The binder in this study covered a strand of a DUF4489 domain-containing protein from Clostridium, together with the loop leading into it. That surface mixed nonpolar and polar side chains with backbone groups available for hydrogen bonding. Every structure and every effect on binding described here was predicted computationally, and none was measured.

Target sequence: MNSKSNSIKCEHCKSNPCKCATDKHIDLTHPLTSSLLLSCSTGNGLSIFPNISTPITIASITIDTTCLCKPVIKIDFNSTINYQALISGGTAITPFTLIFELSKFCNDGAKVALGSWTYSIGSLLAATDITNSFNFTYCECSTCSACFVYTVDIVKFNNSILSGEGSIAEKISIITSNLSVLATSS

Starting binder, a 68-residue minibinder: GLEDRLRAAIENGIRVGRENLRANPAPNNQMHMTIRVEDDDGEVARRVIVEQDPSGEIDVYVERVPPQ

Predicted complex (target, then binder):
Amino acid sequence: MNSKSNSIKCEHCKSNPCKCATDKHIDLTHPLTSSLLLSCSTGNGLSIFPNISTPITIASITIDTTCLCKPVIKIDFNSTINYQALISGGTAITPFTLIFELSKFCNDGAKVALGSWTYSIGSLLAATDITNSFNFTYCECSTCSACFVYTVDIVKFNNSILSGEGSIAEKISIITSNLSVLATSS
Amino acid sequence: GLEDRLRAAIENGIRVGRENLRANPAPNNQMHMTIRVEDDDGEVARRVIVEQDPSGEIDVYVERVPPQ
């Protein structure tokens, strides 16, 4: 139990049996039905300029899976993003980079990165305003049961780069964001 | 001139839409993009509007910008 080499550190993963499946609800004549847990969270809108110095948490959600046996967890992030660019001069553009990171956190444990997703638009030639949906899904197959906190952070927003003489001013606005977590026993 | 800048903006919008499918592959993604195109006096004279639906289909429209 405590010898697992995975990077996930969660106090509730240590030898905790599935309470609802094993201790109180066992019916040997009828199989246990799966329990389904859903948690939803809406993030606040915000505006971000390039070259952030620390990650910015844009959504956070808690789900208590301690009553599930070997839970399978599906996480959905949905957002509407606006990007504005004012471009003056320049000959070539390396596109901006915006990176989202999904992380998992147990109450007493360290935060563990689960995945990252990049929002980027190709090179731009003129002043531009883009509104785009940006969504991702992440699934964890058969994990320990615990009370988890999941977060979505923006961990990087780098400027577009112009070649030669020129300037670009950029802003990202998260118009809406939703984080949802669905969990069931495997 | 304006015609050359307009053509370049249209081509840029189509390229961005194609790159968006590759970079952001979620099937529900939608994009609405506006590019401001200036005339020879530096005034915004046209807007190129690029719309991309979840299937990835790209529609491009050009609007005249009224004088301010």
């Amino acid at each position: 139990m405590n010898s697992k080499s995975n990077s996930i550190k969660c106090e509730h993963c240590k030898s905790n049996p599935c309470k609802c499946a094993t201790d109180k609800h066992i019916d040997l004549t009828h199989p246990l039905t799966s329990s389904l847990l859903l948690s939803c969270s809406t993030g606040n809108g915000l505006s971000i300029f390039p070259n952030i110095s620390t990650p910015i948490t844009i959504a956070s959600i808690t789900i208590d899976t301690t009553c599930l046996c070997k839970p399978v967890i599906k996480i959905d992030f949905n957002s509407t993003i606006n990007y504005q660019a004012l471009i003056s001069g320049g000959t070539a553009i390396t596109p901006f980079t915006l990176i989202f990171e999904l992380s998992k956190f147990c109450n007493d444990g360290a935060k563990v990165a689960l995945g990252s997703w990049t929002y980027s638009i190709g090179s731009l030639l003129a002043a531009t305003d883009i509104t785009n949906s940006f969504n991702f899904t992440y699934c964890e197959c058969s994990t320990c049961s615990a009370c988890f906190v999941y977060t979505v952070d923006i961990v990087k927003f780098n400027n577009s780069i112009l070649s030669g003489e020129g300037s670009i001013a950029e802003k990202i606005s998260i118009i809406t964001s939703n984080l949802s977590v669905l969990a069931t026993s495997s | 001139g304006l015609e050359d800048r307009l053509r370049a903006a249209i081509e840029n919008g189509i390229r961005v839409g194609r790159e968006n499918l590759r970079a952001n592959p979620a099937p529900n993604n939608q994009m609405h993009m506006t590019i401001r195109v200036e005339d020879d006096d530096g005034e915004v004279a046209r807007r190129v509007i690029v719309e991309q639906d979840p299937s990835g289909e790209i529609d491009v429209y050009v609007e005249r910008v009224p004088p301010q």

The target's loop ran from I121 to A127 and its strand from T128 to N135. The binder's first strand paired with this stretch through backbone hydrogen bonds from Q30, H32, T34 and R36, while its first helix and a connecting loop added side-chain contacts. Each mutation was made on the best binder so far, called the working design, which at first was the starting sequence.

The binder with N29A was predicted to underperform the working design by a wide margin. N29, in the binder's loop, had hydrogen-bonded to target N135. Alanine has no side-chain donor or acceptor, and the variant could not be placed reliably on the target, suggesting that the asparagine helped secure this end of the interface.

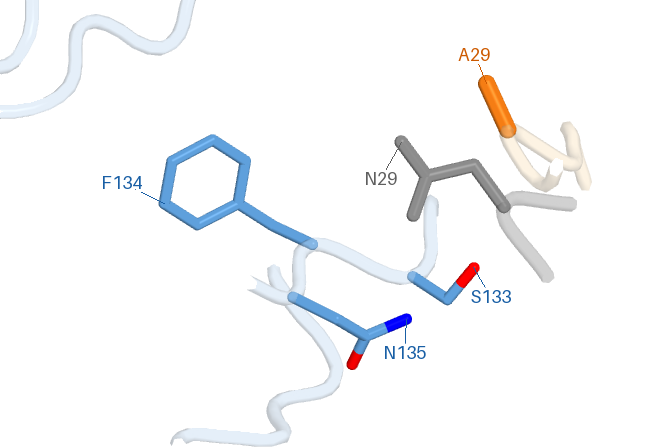
N29A near target S133, F134 and N135, with the old side chain in gray, the new one in orange and target residues in blue. The close-ups each come from a single predicted structure, whose polar contacts are dashed; the text goes by what most predictions agree on, which may be fewer bonds.

The M31F variant was expected to engage the target about as strongly as the working design, and was not kept. On the binder's strand, phenylalanine lay against target I130 and N132 just as methionine had, so a different hydrophobic shape seemed acceptable. Elsewhere, binder N29 gained contact with target S133, and binder V16 lost contact with target I121.

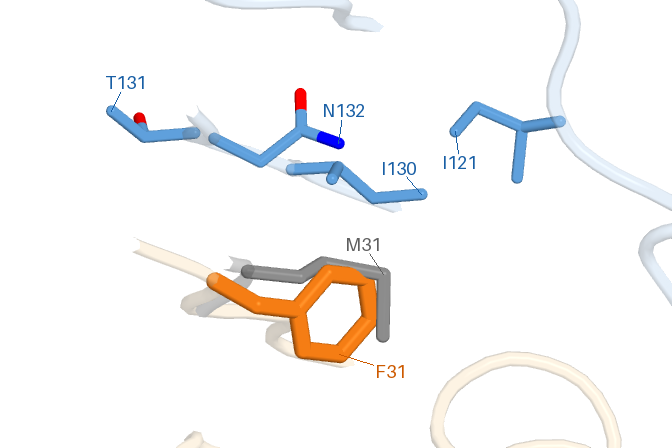
M31F with target I121, I130, T131 and N132.

Computationally, the binder carrying N12H bound very unfavorably compared with the working design. From the helix, N12 had hydrogen-bonded to the backbone of target S123 and L125 and rested against L125. No dependable complex emerged with histidine. Its ring can form hydrogen bonds too, but may have been too bulky so close to the target's loop.

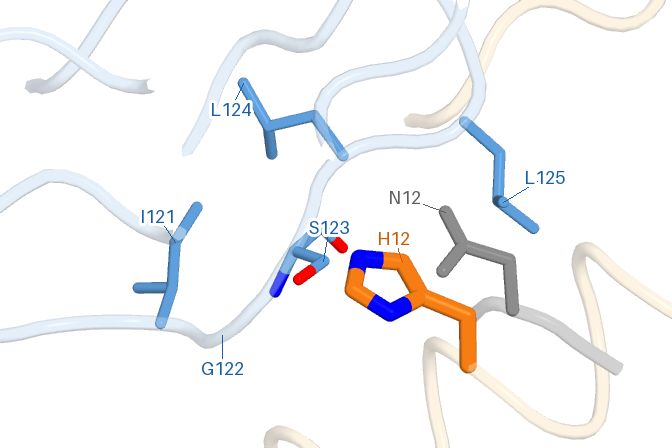
N12H beside the target loop from I121 to L125.

Against the working design, the N12I variant lost heavily on predicted affinity. Its placement on the target was also uncertain. Isoleucine might suit a neighbor like target L125, but a branched, wholly nonpolar side chain was probably a poor match for the backbone groups that asparagine had bonded to.

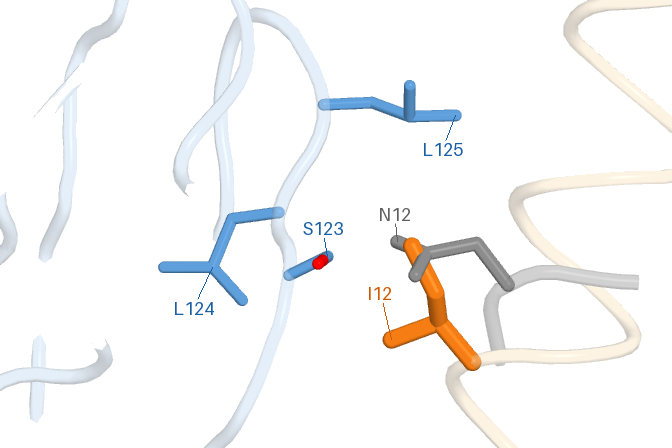
N12I with target S123, L124 and L125.

The binder with H32Y roughly matched the working design in predicted binding, so histidine stayed. Both residues made a backbone-to-backbone hydrogen bond with target T131. Such strand pairing uses atoms that both amino acids share, which likely explained the tolerance.

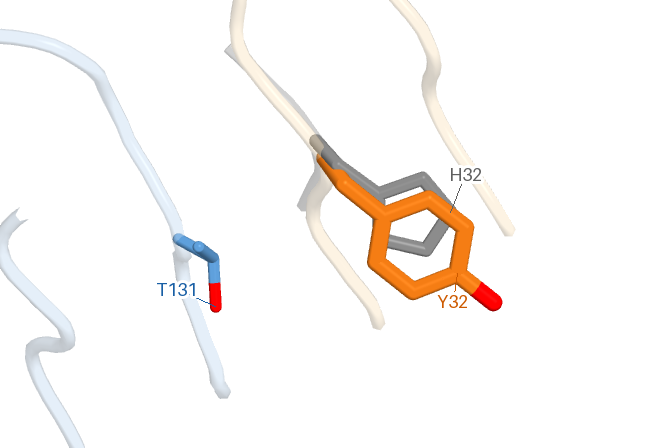
H32Y opposite target T131.

The R36L variant was modelled as engaging the target less strongly than the working design. Leucine preserved this strand position's backbone bond to target A127, and the backbone of binder Q30 gained a bond to target N132. These contacts did not explain the decline.

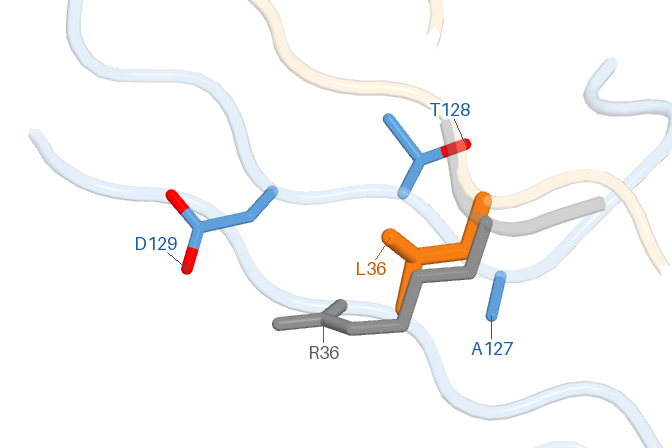
R36L with target A127, T128 and D129.

In the calculations, the binder carrying I35Y bound far less favorably than the working design. I35, on the binder's strand, had only grazed target A126, A127 and T128, yet tyrosine left no trustworthy binding arrangement. The larger ring may have crowded the target's loop or disturbed the binder's own fold.

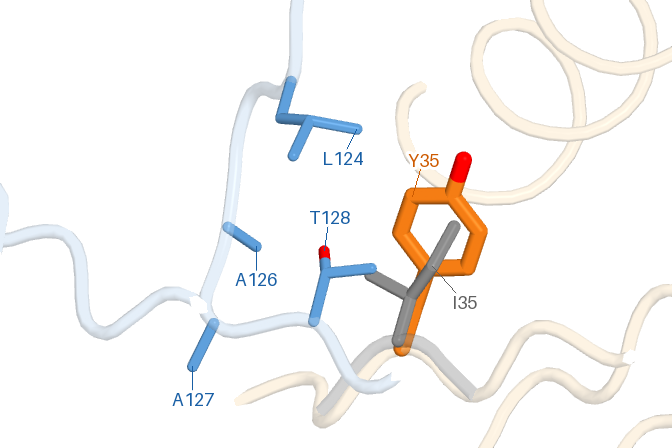
I35Y, laid onto the earlier design's pose, with target L124, A126, A127 and T128.

Against the working design, the R36Y variant won on predicted affinity. Tyrosine retained the backbone bond to target A127 and added packing against A127 and T128. Its broad, flat ring plausibly covered these small residues in a way that neither arginine nor leucine had. This variant became the working design.

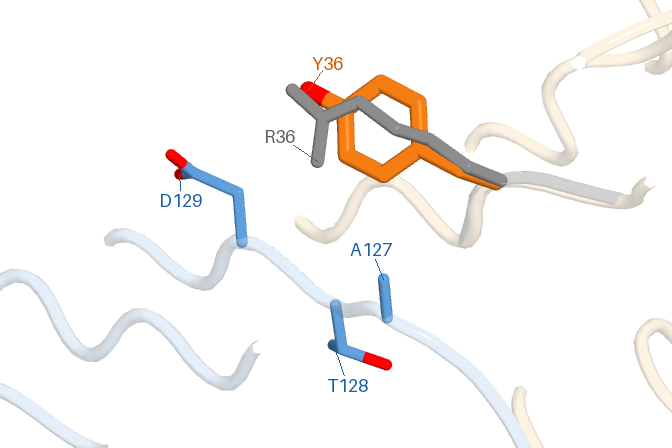
R36Y with target A127, T128 and D129.

The binder with G17A was predicted to outbind the working design. Neither residue at this helix position touched the target consistently, and the only contact change was that binder N24 stopped packing against target F134. The benefit was therefore probably indirect: alanine favors a helix more than glycine does and may have steadied the binder. G17A was carried forward alongside R36Y.

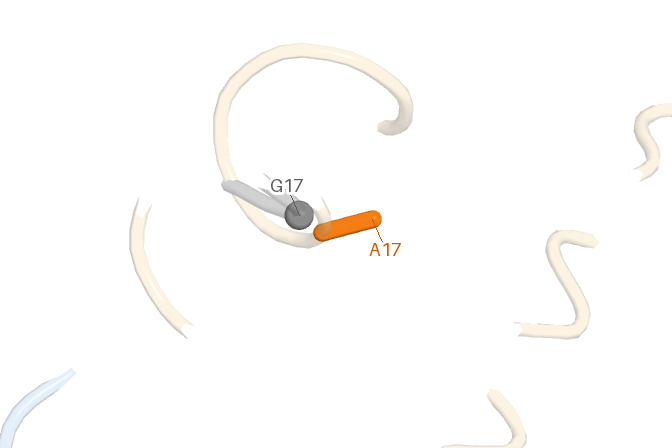
G17A, with no target residue close enough to be drawn.

The N20D variant was expected to engage the target less strongly than the working design. Aspartate still made this helix position's hydrogen bond to target N132. However, it brought a negative charge and lacked asparagine's donor group, either of which could have made it a poorer partner.

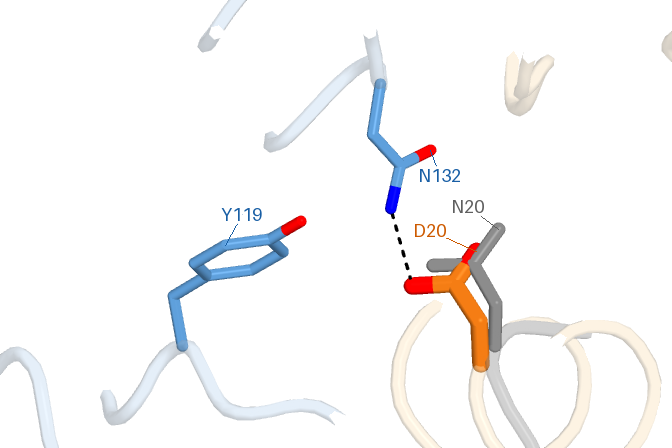
N20D with target Y119 and N132.

Computationally, the binder carrying N20R bound unfavorably compared with the working design. Arginine leaned against target N132 without the hydrogen bond that asparagine had made. Taken with N20D, this suggested a preference for a compact, neutral amide over either charge.

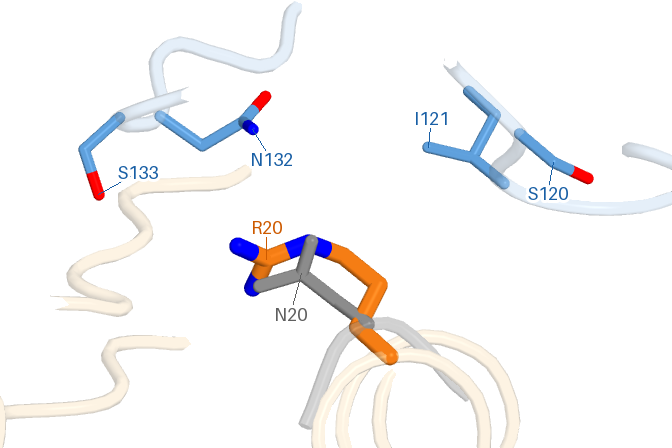
N20R with target S120, I121, N132 and S133.

Against the working design, the T34I variant approximately tied on predicted affinity and was not adopted. Threonine and isoleucine both paired with target D129 through the backbone. Both branch at the beta carbon, a shape that suits strands, and the hydroxyl appeared dispensable.

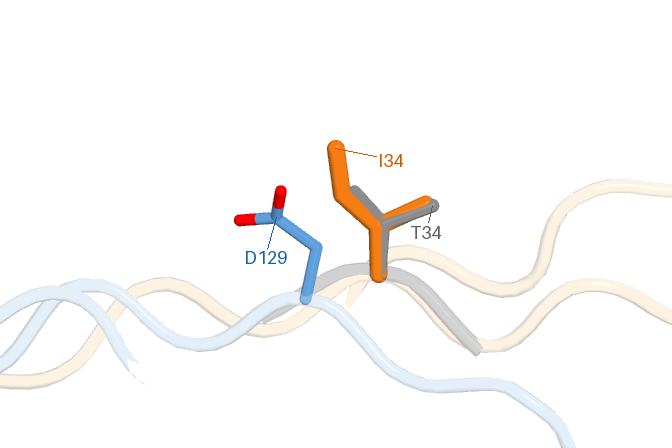
T34I opposite target D129.

The binder with N12T about matched the working design in modelled binding, and asparagine was retained. In this background N12 had bonded to the backbone of target S123 and packed against L125, whereas threonine only brushed them. Binder R15 gained a hydrogen bond to the backbone of target G122, perhaps compensating, while binder Y36 lost contact with target T128. A small polar residue thus seemed tolerable where histidine and isoleucine had not been, although those were tested before R36Y and G17A.

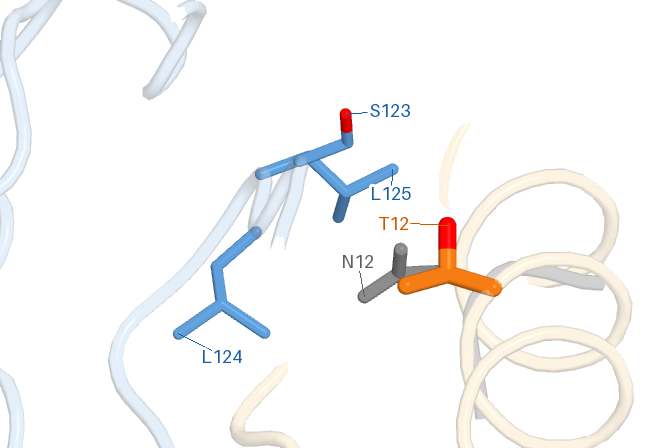
N12T with target S123, L124 and L125.

The Y36K variant was predicted to engage the target much less strongly than the working design. Lysine kept both the backbone bond and the packing at target A127 but lost the contact with T128. N12T had shed that contact without penalty, so it was unlikely to be the whole explanation. Replacing a rigid ring with a flexible, charged chain probably mattered as well.

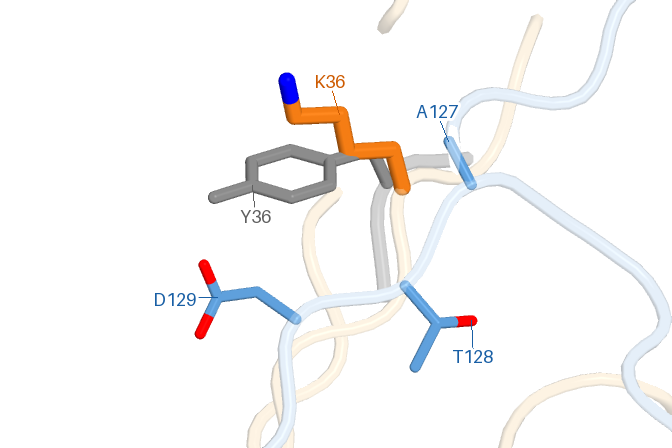
Y36K with target A127, T128 and D129.

In the calculations, the binder carrying M31Q bound far less favorably than the working design. Methionine had nestled against target I130 and N132, but glutamine gave no well-defined complex. Since glutamine is close to methionine in size and the bulkier phenylalanine had been tolerated, polarity beside I130 was the likely problem.

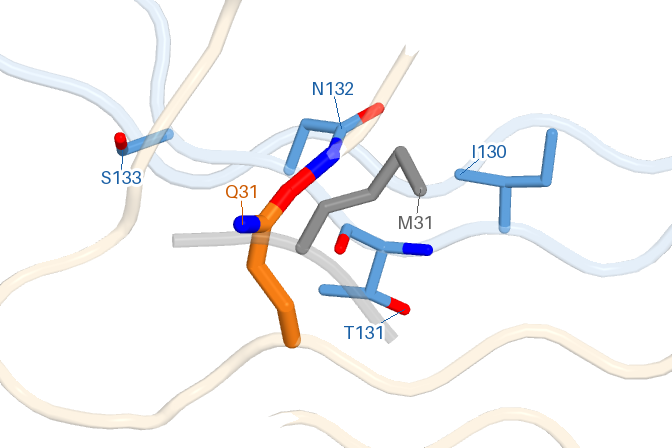
M31Q with target I130, T131, N132 and S133.

Against the working design, the M33L variant lost on predicted affinity. Methionine had reached from the binder's strand to both T128 and I130 of the target, while leucine reached only I130. Hydrophobicity alone seemed insufficient here, and the longer, unbranched chain probably fitted better.

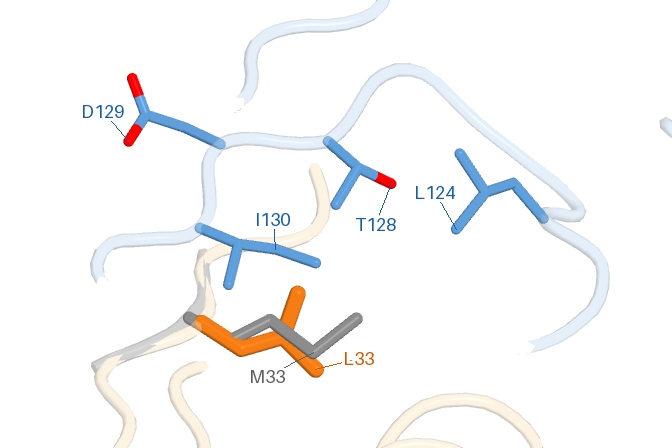
M33L with target L124, T128, D129 and I130.

The binder with Q30N was expected to underperform the working design. Its backbone still hydrogen-bonded to target S133 as before, so the contacts offered no explanation for the cost of shortening this side chain.

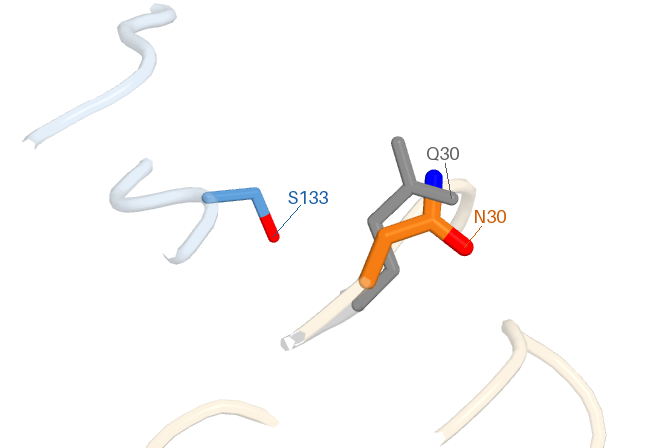
Q30N beside target S133.

The best design overall carried G17A and R36Y. It was predicted to bind far better than the starting binder, with a confidently modelled interface.

Final sequence: GLEDRLRAAIENGIRVARENLRANPAPNNQMHMTIYVEDDDGEVARRVIVEQDPSGEIDVYVERVPPQ

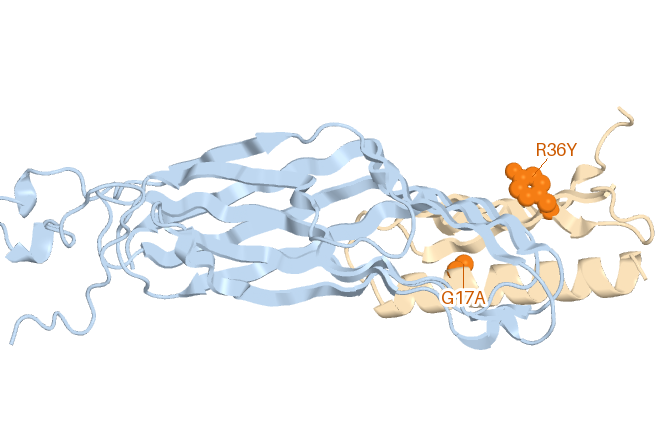
The final complex, with the target in pale blue, the binder in pale orange and the side chains that differ from the start as orange spheres.

For this target, the predictions favored a binder strand paired with target A127, D129, T131 and S133 through binder positions 36, 34, 32 and 30. Positions 32 and 34 accepted the substitutions tried, whereas position 30 preferred glutamine to asparagine. Nonpolar packing appeared to support this pairing: methionine or phenylalanine at 31 against target I130, methionine at 33 across T128 and I130, and tyrosine at 36 over A127 and T128.

Around the strand, the predictions favored compact, neutral polar residues: asparagine or threonine at binder position 12 by the target's loop, asparagine at 20 for target N132, and asparagine at 29, which bonded to target S133 in the final model. In the binder's helix, R15 bonded to the backbone of target S123, V16 rested on target I121, and alanine was preferred to glycine at 17. The predictions argued against histidine or isoleucine at 12, charge at 20, alanine at 29, a polar residue at 31, leucine at 33, a bulky ring at 35, and leucine or a flexible, positively charged chain at 36.